User: How can a small helical protein grip a surface that mixes exposed hydrophobic side chains with charges and bare backbone? The target is a DUF6894 domain-containing protein from Bradyrhizobium, and the binder is an 85-residue minibinder.

Target: MRRFFFDLMLGNIVKIDPGGMVFECPEATFVVANEMASHLFVWRDDLRGRDACIRVRDTDGREIYRAAVWSENLEKVGWDEV

Starting binder: SSEMWRKYKRKIEEVAEEVEDMEEKREKFREVIAEFKEEVEEEGDVEAIKLLIKSLENSQNPVIRAARFFLKEELEEFLERLARQ

Here is the predicted structure of the unmutated complex.
């Protein structure tokens, strides 16, 4: 069981997840991050075009996954490229 | 002791789990929060605000985790407004 955190990234602003969620495997966090991003895409028009994403972070502060908030457009976003 | 925060936590969970349409979820969340604010003002139970915020931060529901980005801000504004009175 490992704890992961789901931060909202808005350009240079980070809204930290203080509570996190506990998972048995890291891959389960991808589904949660994608679901969060999908709902934010619908709910927050003000995030579109602002490079918003959900960042999954482990307890060491290491990023393991990112979900872009505006996936419907499938625009290439420099922040999400490796 | 305050049980009000538990009532509204349950209402938020019901919206997240039972409402299918994402736009409708947002509207229902706002209705629940408006109802909560009214009851806090009627009862004077300011501690219920802090407890609800903490419960949203620790939720295991992905929809509520996404909603916390605006629900927490709204609740913190409400708490700050009451503290100025």
């Amino acid at each position: 069981m490992r704890r992961f955190f789901f931060d909202l990234m808005l350009g240079n602003i980070v809204k930290i997840d203080p509570g996190g969620m506990v998972f048995e495997c890291p891959e389960a966090t991808f589904v949660v991050a994608n679901e969060m991003a999908s709902h934010l895409f619908v709910w927050r028009d003000d995030l579109r075009g602002r490079d918003a994403c959900i960042r999954v972070r482990d307890t060491d502060g290491r990023e393991i996954y990112r979900a872009a908030v505006w996936s419907e457009n499938l625009e290439k976003v420099g922040w999400d490229e490796v | 002791s305050s049980e009000m925060w538990r009532k509204y936590k349950r209402k938020i969970e019901e919206v997240a789990e039972e409402v299918e349409d994402m736009e409708e979820k947002r509207e229902k969340f706002r209705e629940v929060i408006a109802e909560f604010k009214e009851e806090v003002e009627e009862e004077g139970d300011v501690e219920a605000i802090k407890l609800l915020i903490k419960s949203l931060e620790n939720s295991q529901n992905p929809v509520i985790r996404a909603a916390r980005f605006f629900l927490k801000e709204e609740l913190e504004e409400f708490l700050e407004r009451l503290a100025r009175q």

Expert: It has to cover the greasy parts while giving buried polar groups a partner. Initially, binder helices 2 and 4 flank the target's W43, and helix 4 also reaches the target's L8, M36, L40 and D17. Every structure and binding outcome here is computed, not measured. Each step compares one replacement with the incumbent, the best design so far.

User: Summarise what K25Q does to binding.

Expert: Predicted binding is unaltered. In helix 2, glutamine keeps the lysine's contact with the target's W43 but loses its hydrogen bond to H39, so that bond appears dispensable. K25 stays.

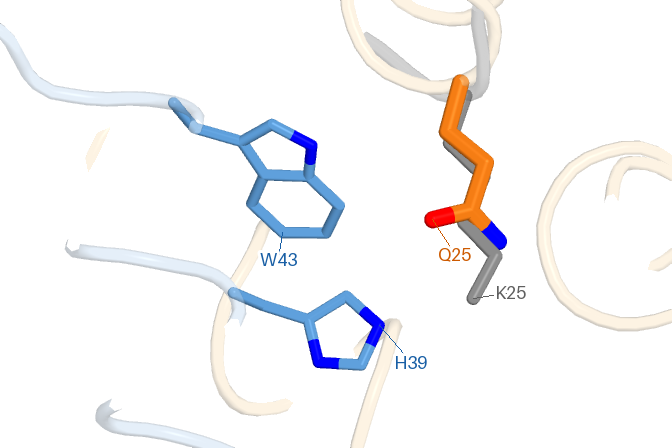
K25Q near target H39 and W43, with the old side chain gray, the new one orange and target residues blue. Dashes in these pictures mark polar contacts in a single prediction; the discussion ignores those that don't recur across predictions.

User: What would you anticipate from V63I?

Expert: Essentially no change in the prediction. Both branched side chains rest against the target's H39 and W43 from helix 4, and the extra carbon finds no new partner. V63 stays.

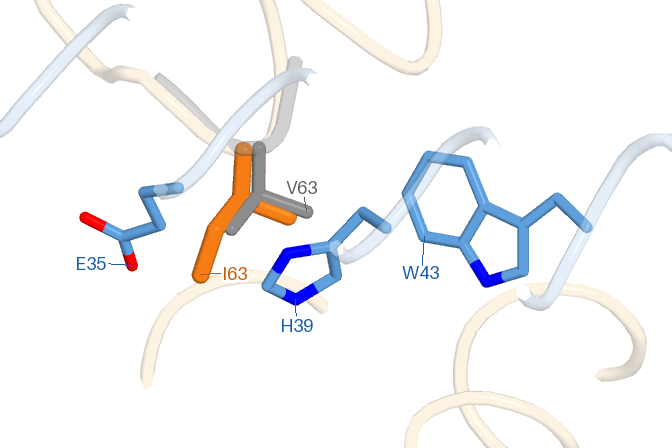
V63I beside target E35, H39 and W43.

User: Would F69Y be preferred over the incumbent?

Expert: No, neither is predicted to bind better. From helix 4, phenylalanine touches the target's L8, M36, L40 and I54. Tyrosine trades M36 and I54 for contact with K15 and hydrogen bonds to R44 and the backbone of F6, L8 and K15, while binder R68 loses its bond to F6. Gains and losses may cancel, and F69 stays.

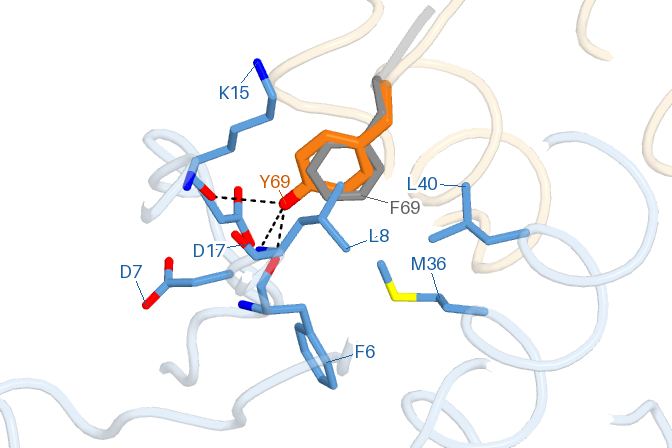
F69Y among target F6, L8, K15, M36 and L40.

User: Would you expect R26Q to help?

Expert: No, modelled binding seems unaffected. Like arginine, glutamine at this helix 2 position touches the target's W43 and hydrogen bonds to its backbone, so the charge looks unnecessary. Binder E23 slips off the target's V42, and R26 stays.

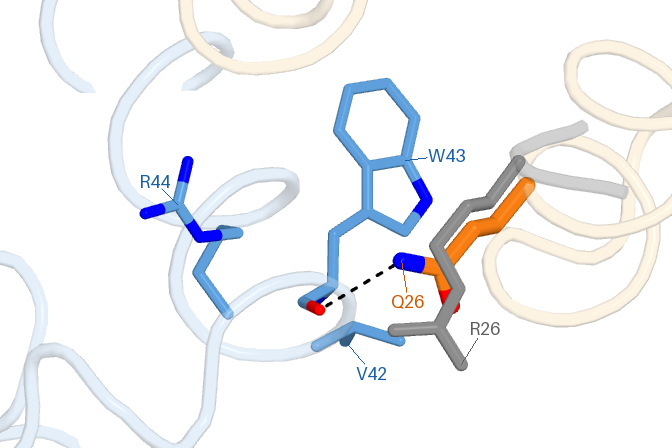
R26Q beside target V42, W43 and R44.

User: Sum up the effect of Q60E.

Expert: Computed binding is about the same. This loop glutamine lies against the target's M21, whereas glutamate only grazes it, at no evident cost. Q60 stays.

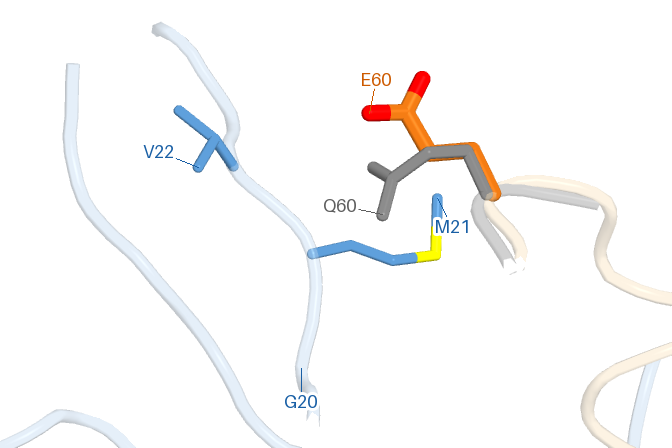
Q60E near target G20, M21 and V22.

User: What outcome would you anticipate for A67V?

Expert: Essentially no predicted change. Either helix 4 residue meets the target's W43, but the surroundings shift. Binder R30 gains contact with W43 and a salt bridge to the target's D46, while binder M22 and K25 lose their hydrogen bonds and K25 leaves W43. The exchange looks even, and A67 stays.

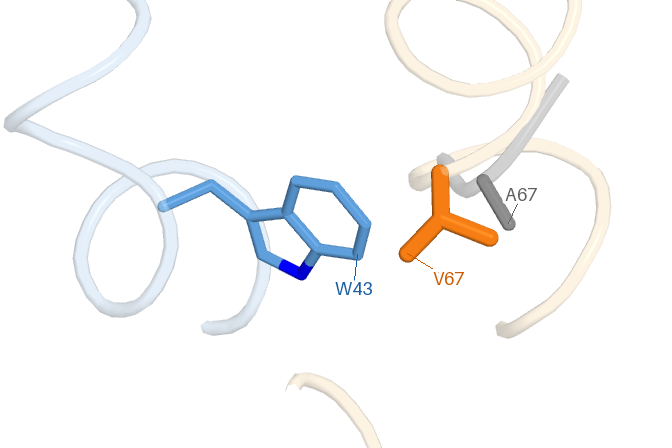
A67V next to target W43.

User: Would R65H be preferred over the incumbent?

Expert: Yes, it is predicted to bind better. In helix 4, arginine forms a salt bridge with the target's D17 and touches G20, M21 and M36. Histidine keeps those neighbours, lying against D17 and hydrogen bonding to it instead. Binder Q60 also gains a bond to the target's V22 backbone. A compact polar ring may fit this partly greasy spot more snugly. R65H is carried forward.

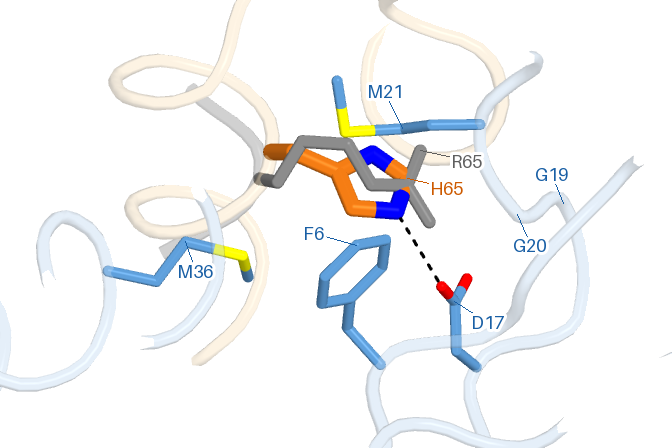
R65H among target D17, G20, M21 and M36.

User: Should E23Y help the binder engage?

Expert: No, predicted engagement seems unaffected. Glutamate and tyrosine both touch only the target's V42 from helix 2, and binder M22 loses contact with the target's S38. The ring apparently finds little more to cover, so E23 stays.

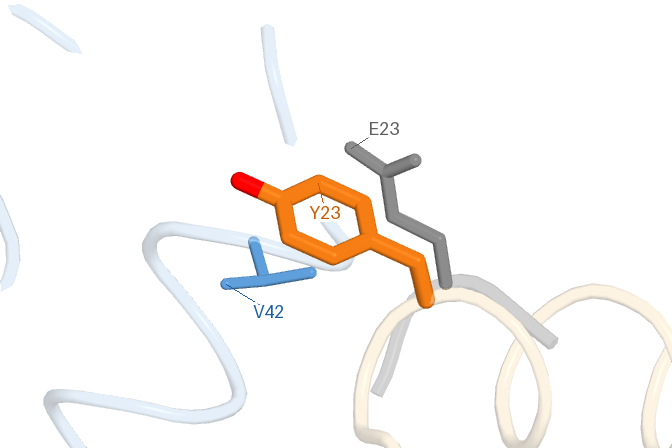
E23Y beside target V42.

User: Summarise the consequence of S59A.

Expert: Binding is unaltered in the model. Either residue in this loop merely brushes the target's G20 and M21, so the hydroxyl probably contributes little. S59 stays.

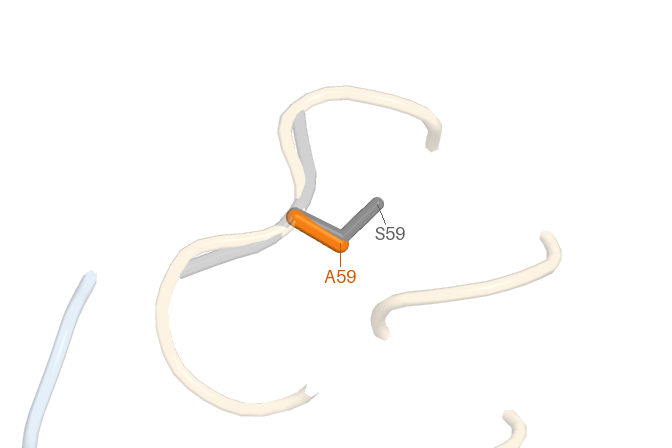
S59A, with no target residue near enough to be drawn.

User: If you tried A66W, what would you anticipate?

Expert: A decline in predicted binding. Alanine in helix 4 touches the target's M36. Tryptophan adds H39, L40 and W43, and binder F70 reaches L40. However, binder M22, E23 and K25 lose contact with the target's S38, V42 and W43, respectively. The bulky ring plausibly wedges helix 2 away, so A66 stays.

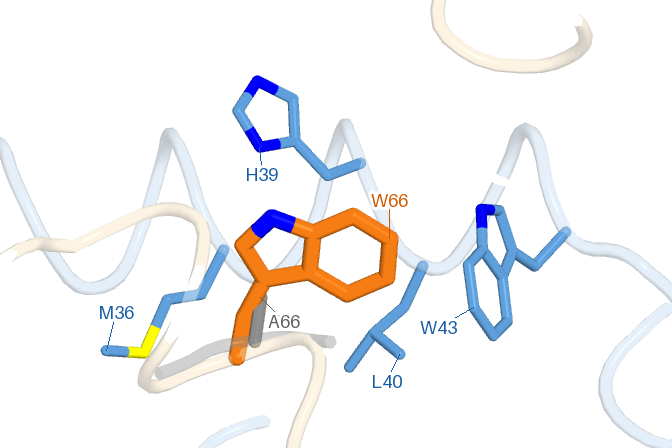
A66W against target M36, H39, L40 and W43.

User: Would F69R be preferred over the incumbent?

Expert: No, the incumbent is predicted to bind better. Its phenylalanine touches the target's L8, L40 and I54 and makes a backbone hydrogen bond with R44. Arginine retains only L8, turning to K15 and bonding to its backbone. A flexible, charged chain probably covers this hydrophobic patch poorly. F69 stays.

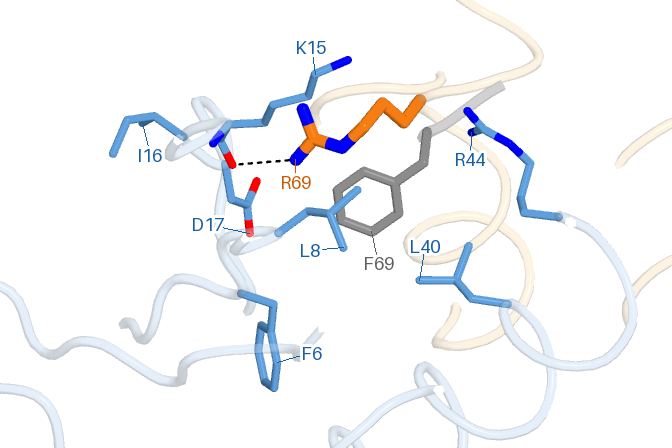
F69R near target L8, K15, L40 and R44.

User: Would you expect F70L to help?

Expert: Yes, the predictions say it should help greatly. Both side chains lean on the target's W43 from helix 4, so the contacts do not explain the size of the gain. Perhaps the smaller leucine settles more easily beside the indole ring. F70L joins R65H in the incumbent.

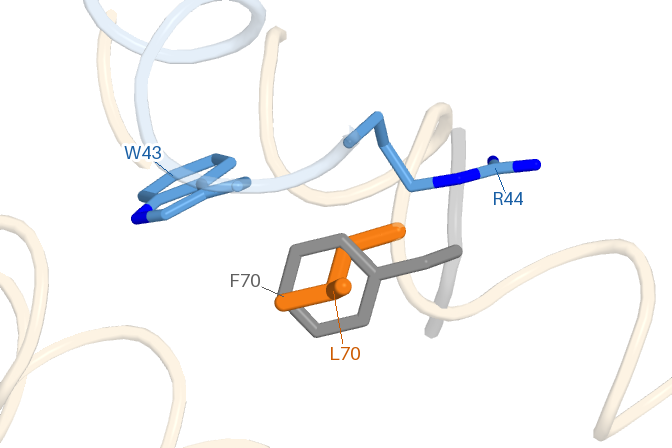
F70L beside target W43 and R44.

User: Sum up what R68Q does.

Expert: Predicted binding is enhanced. Arginine in helix 4 makes a salt bridge with the target's D17 and a hydrogen bond to the F6 backbone, whereas glutamine simply hydrogen bonds to D17. Binder A66 now reaches the target's W43, and binder F69 exchanges I54 for D7 and K15. The shorter polar chain may let the helix seat better. R68Q is carried forward.

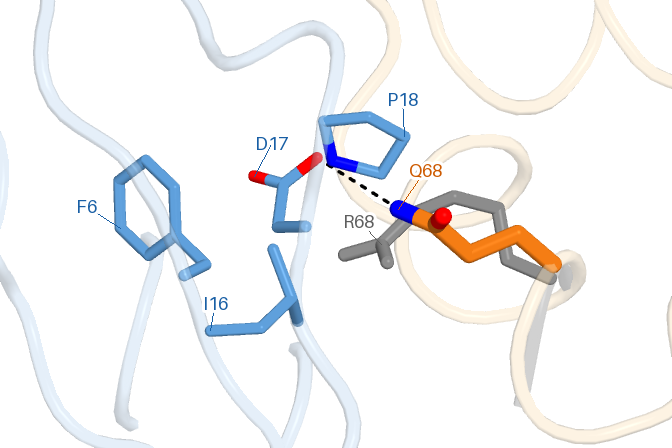
R68Q near target F6, I16, D17 and P18.

User: What would you anticipate from Q68I?

Expert: A predicted decline. Isoleucine cannot hydrogen bond to the target's D17 and finds no lasting contact. Binder Q60 also loses a bond to the target's G20 backbone, and binder F69 leaves D17. Shortening the original arginine seems useful only if a polar tip remains. Q68 stays.

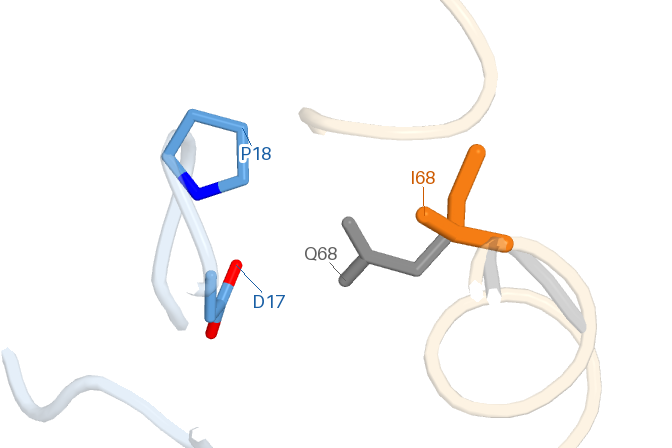
Q68I near target D17 and P18.

User: Would E57Q be preferred over the incumbent?

Expert: No, the two are predicted to bind about equally. Either residue touches the target's P18 from helix 3, so charge seems unimportant here. Binder F69 picks up the target's F6 without evident benefit, and E57 stays.

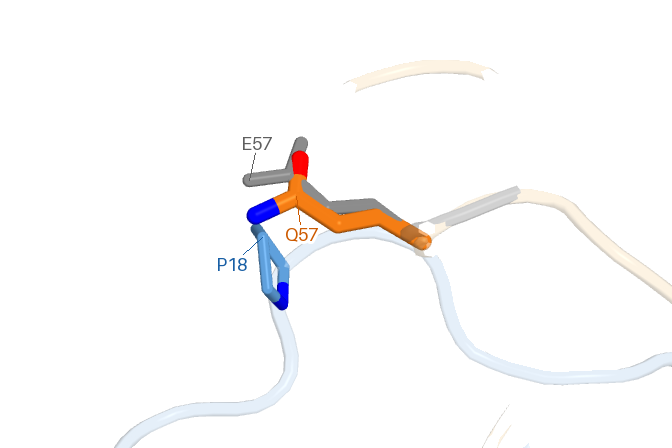
E57Q beside target P18.

User: Would you expect F69I to help?

Expert: No, it should severely hinder binding, according to the prediction. Phenylalanine now spans the target's D7, L8, K15, D17, M36 and L40, with a backbone hydrogen bond to R44. Isoleucine keeps only L8 and L40, and binder Q68 loses its bond to D17. Since tyrosine is tolerated while arginine and isoleucine are not, a flat aromatic ring seems to matter more than hydrophobicity alone. F69 stays.

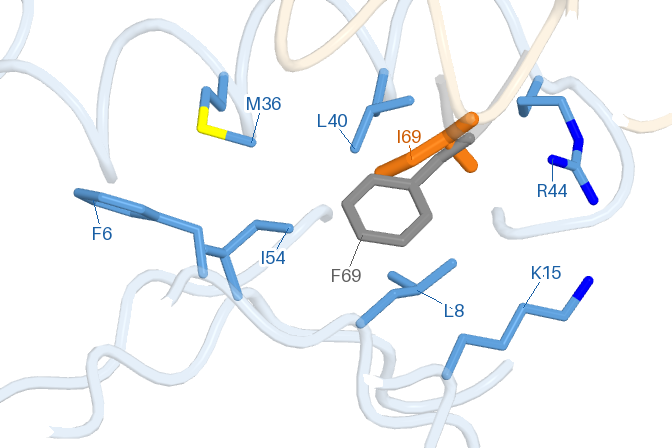
F69I among target L8, K15, M36, L40 and I54.

User: Which design comes out best overall?

Expert: The one carrying R65H+R68Q+F70L. It is predicted to bind far better than the start, and its interface is modelled with confidence.

Final binder: SSEMWRKYKRKIEEVAEEVEDMEEKREKFREVIAEFKEEVEEEGDVEAIKLLIKSLENSQNPVIHAAQFLLKEELEEFLERLARQ

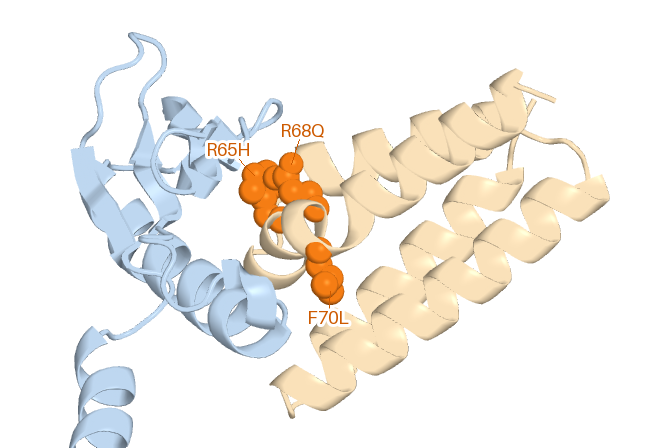
The final complex, with the target pale blue, the binder pale orange and the side chains that differ from the start as orange spheres.

User: What does this target want from a binder?

Expert: The predictions favor a closely fitted helix 4. They call for an aromatic ring at binder position 69, over the target's L8, M36 and L40, and for leucine rather than phenylalanine at 70, beside the target's W43. Around the target's D17, they prefer histidine at binder position 65 and glutamine at 68, both hydrogen bonding, to arginines making salt bridges.

Binder M22, K25, R26, F29, V63 and A67 complete the enclosure of the target's W43, though M22 and F29 are untested. The replacements tried at binder positions 23, 25, 26, 57, 59, 60, 63 and 67 make little predicted difference.

The models advise against tryptophan's bulk in place of binder A66, a nonpolar side chain such as isoleucine at 68, and giving up the ring at 69. Added contacts seem worthwhile only when their neighbours stay seated.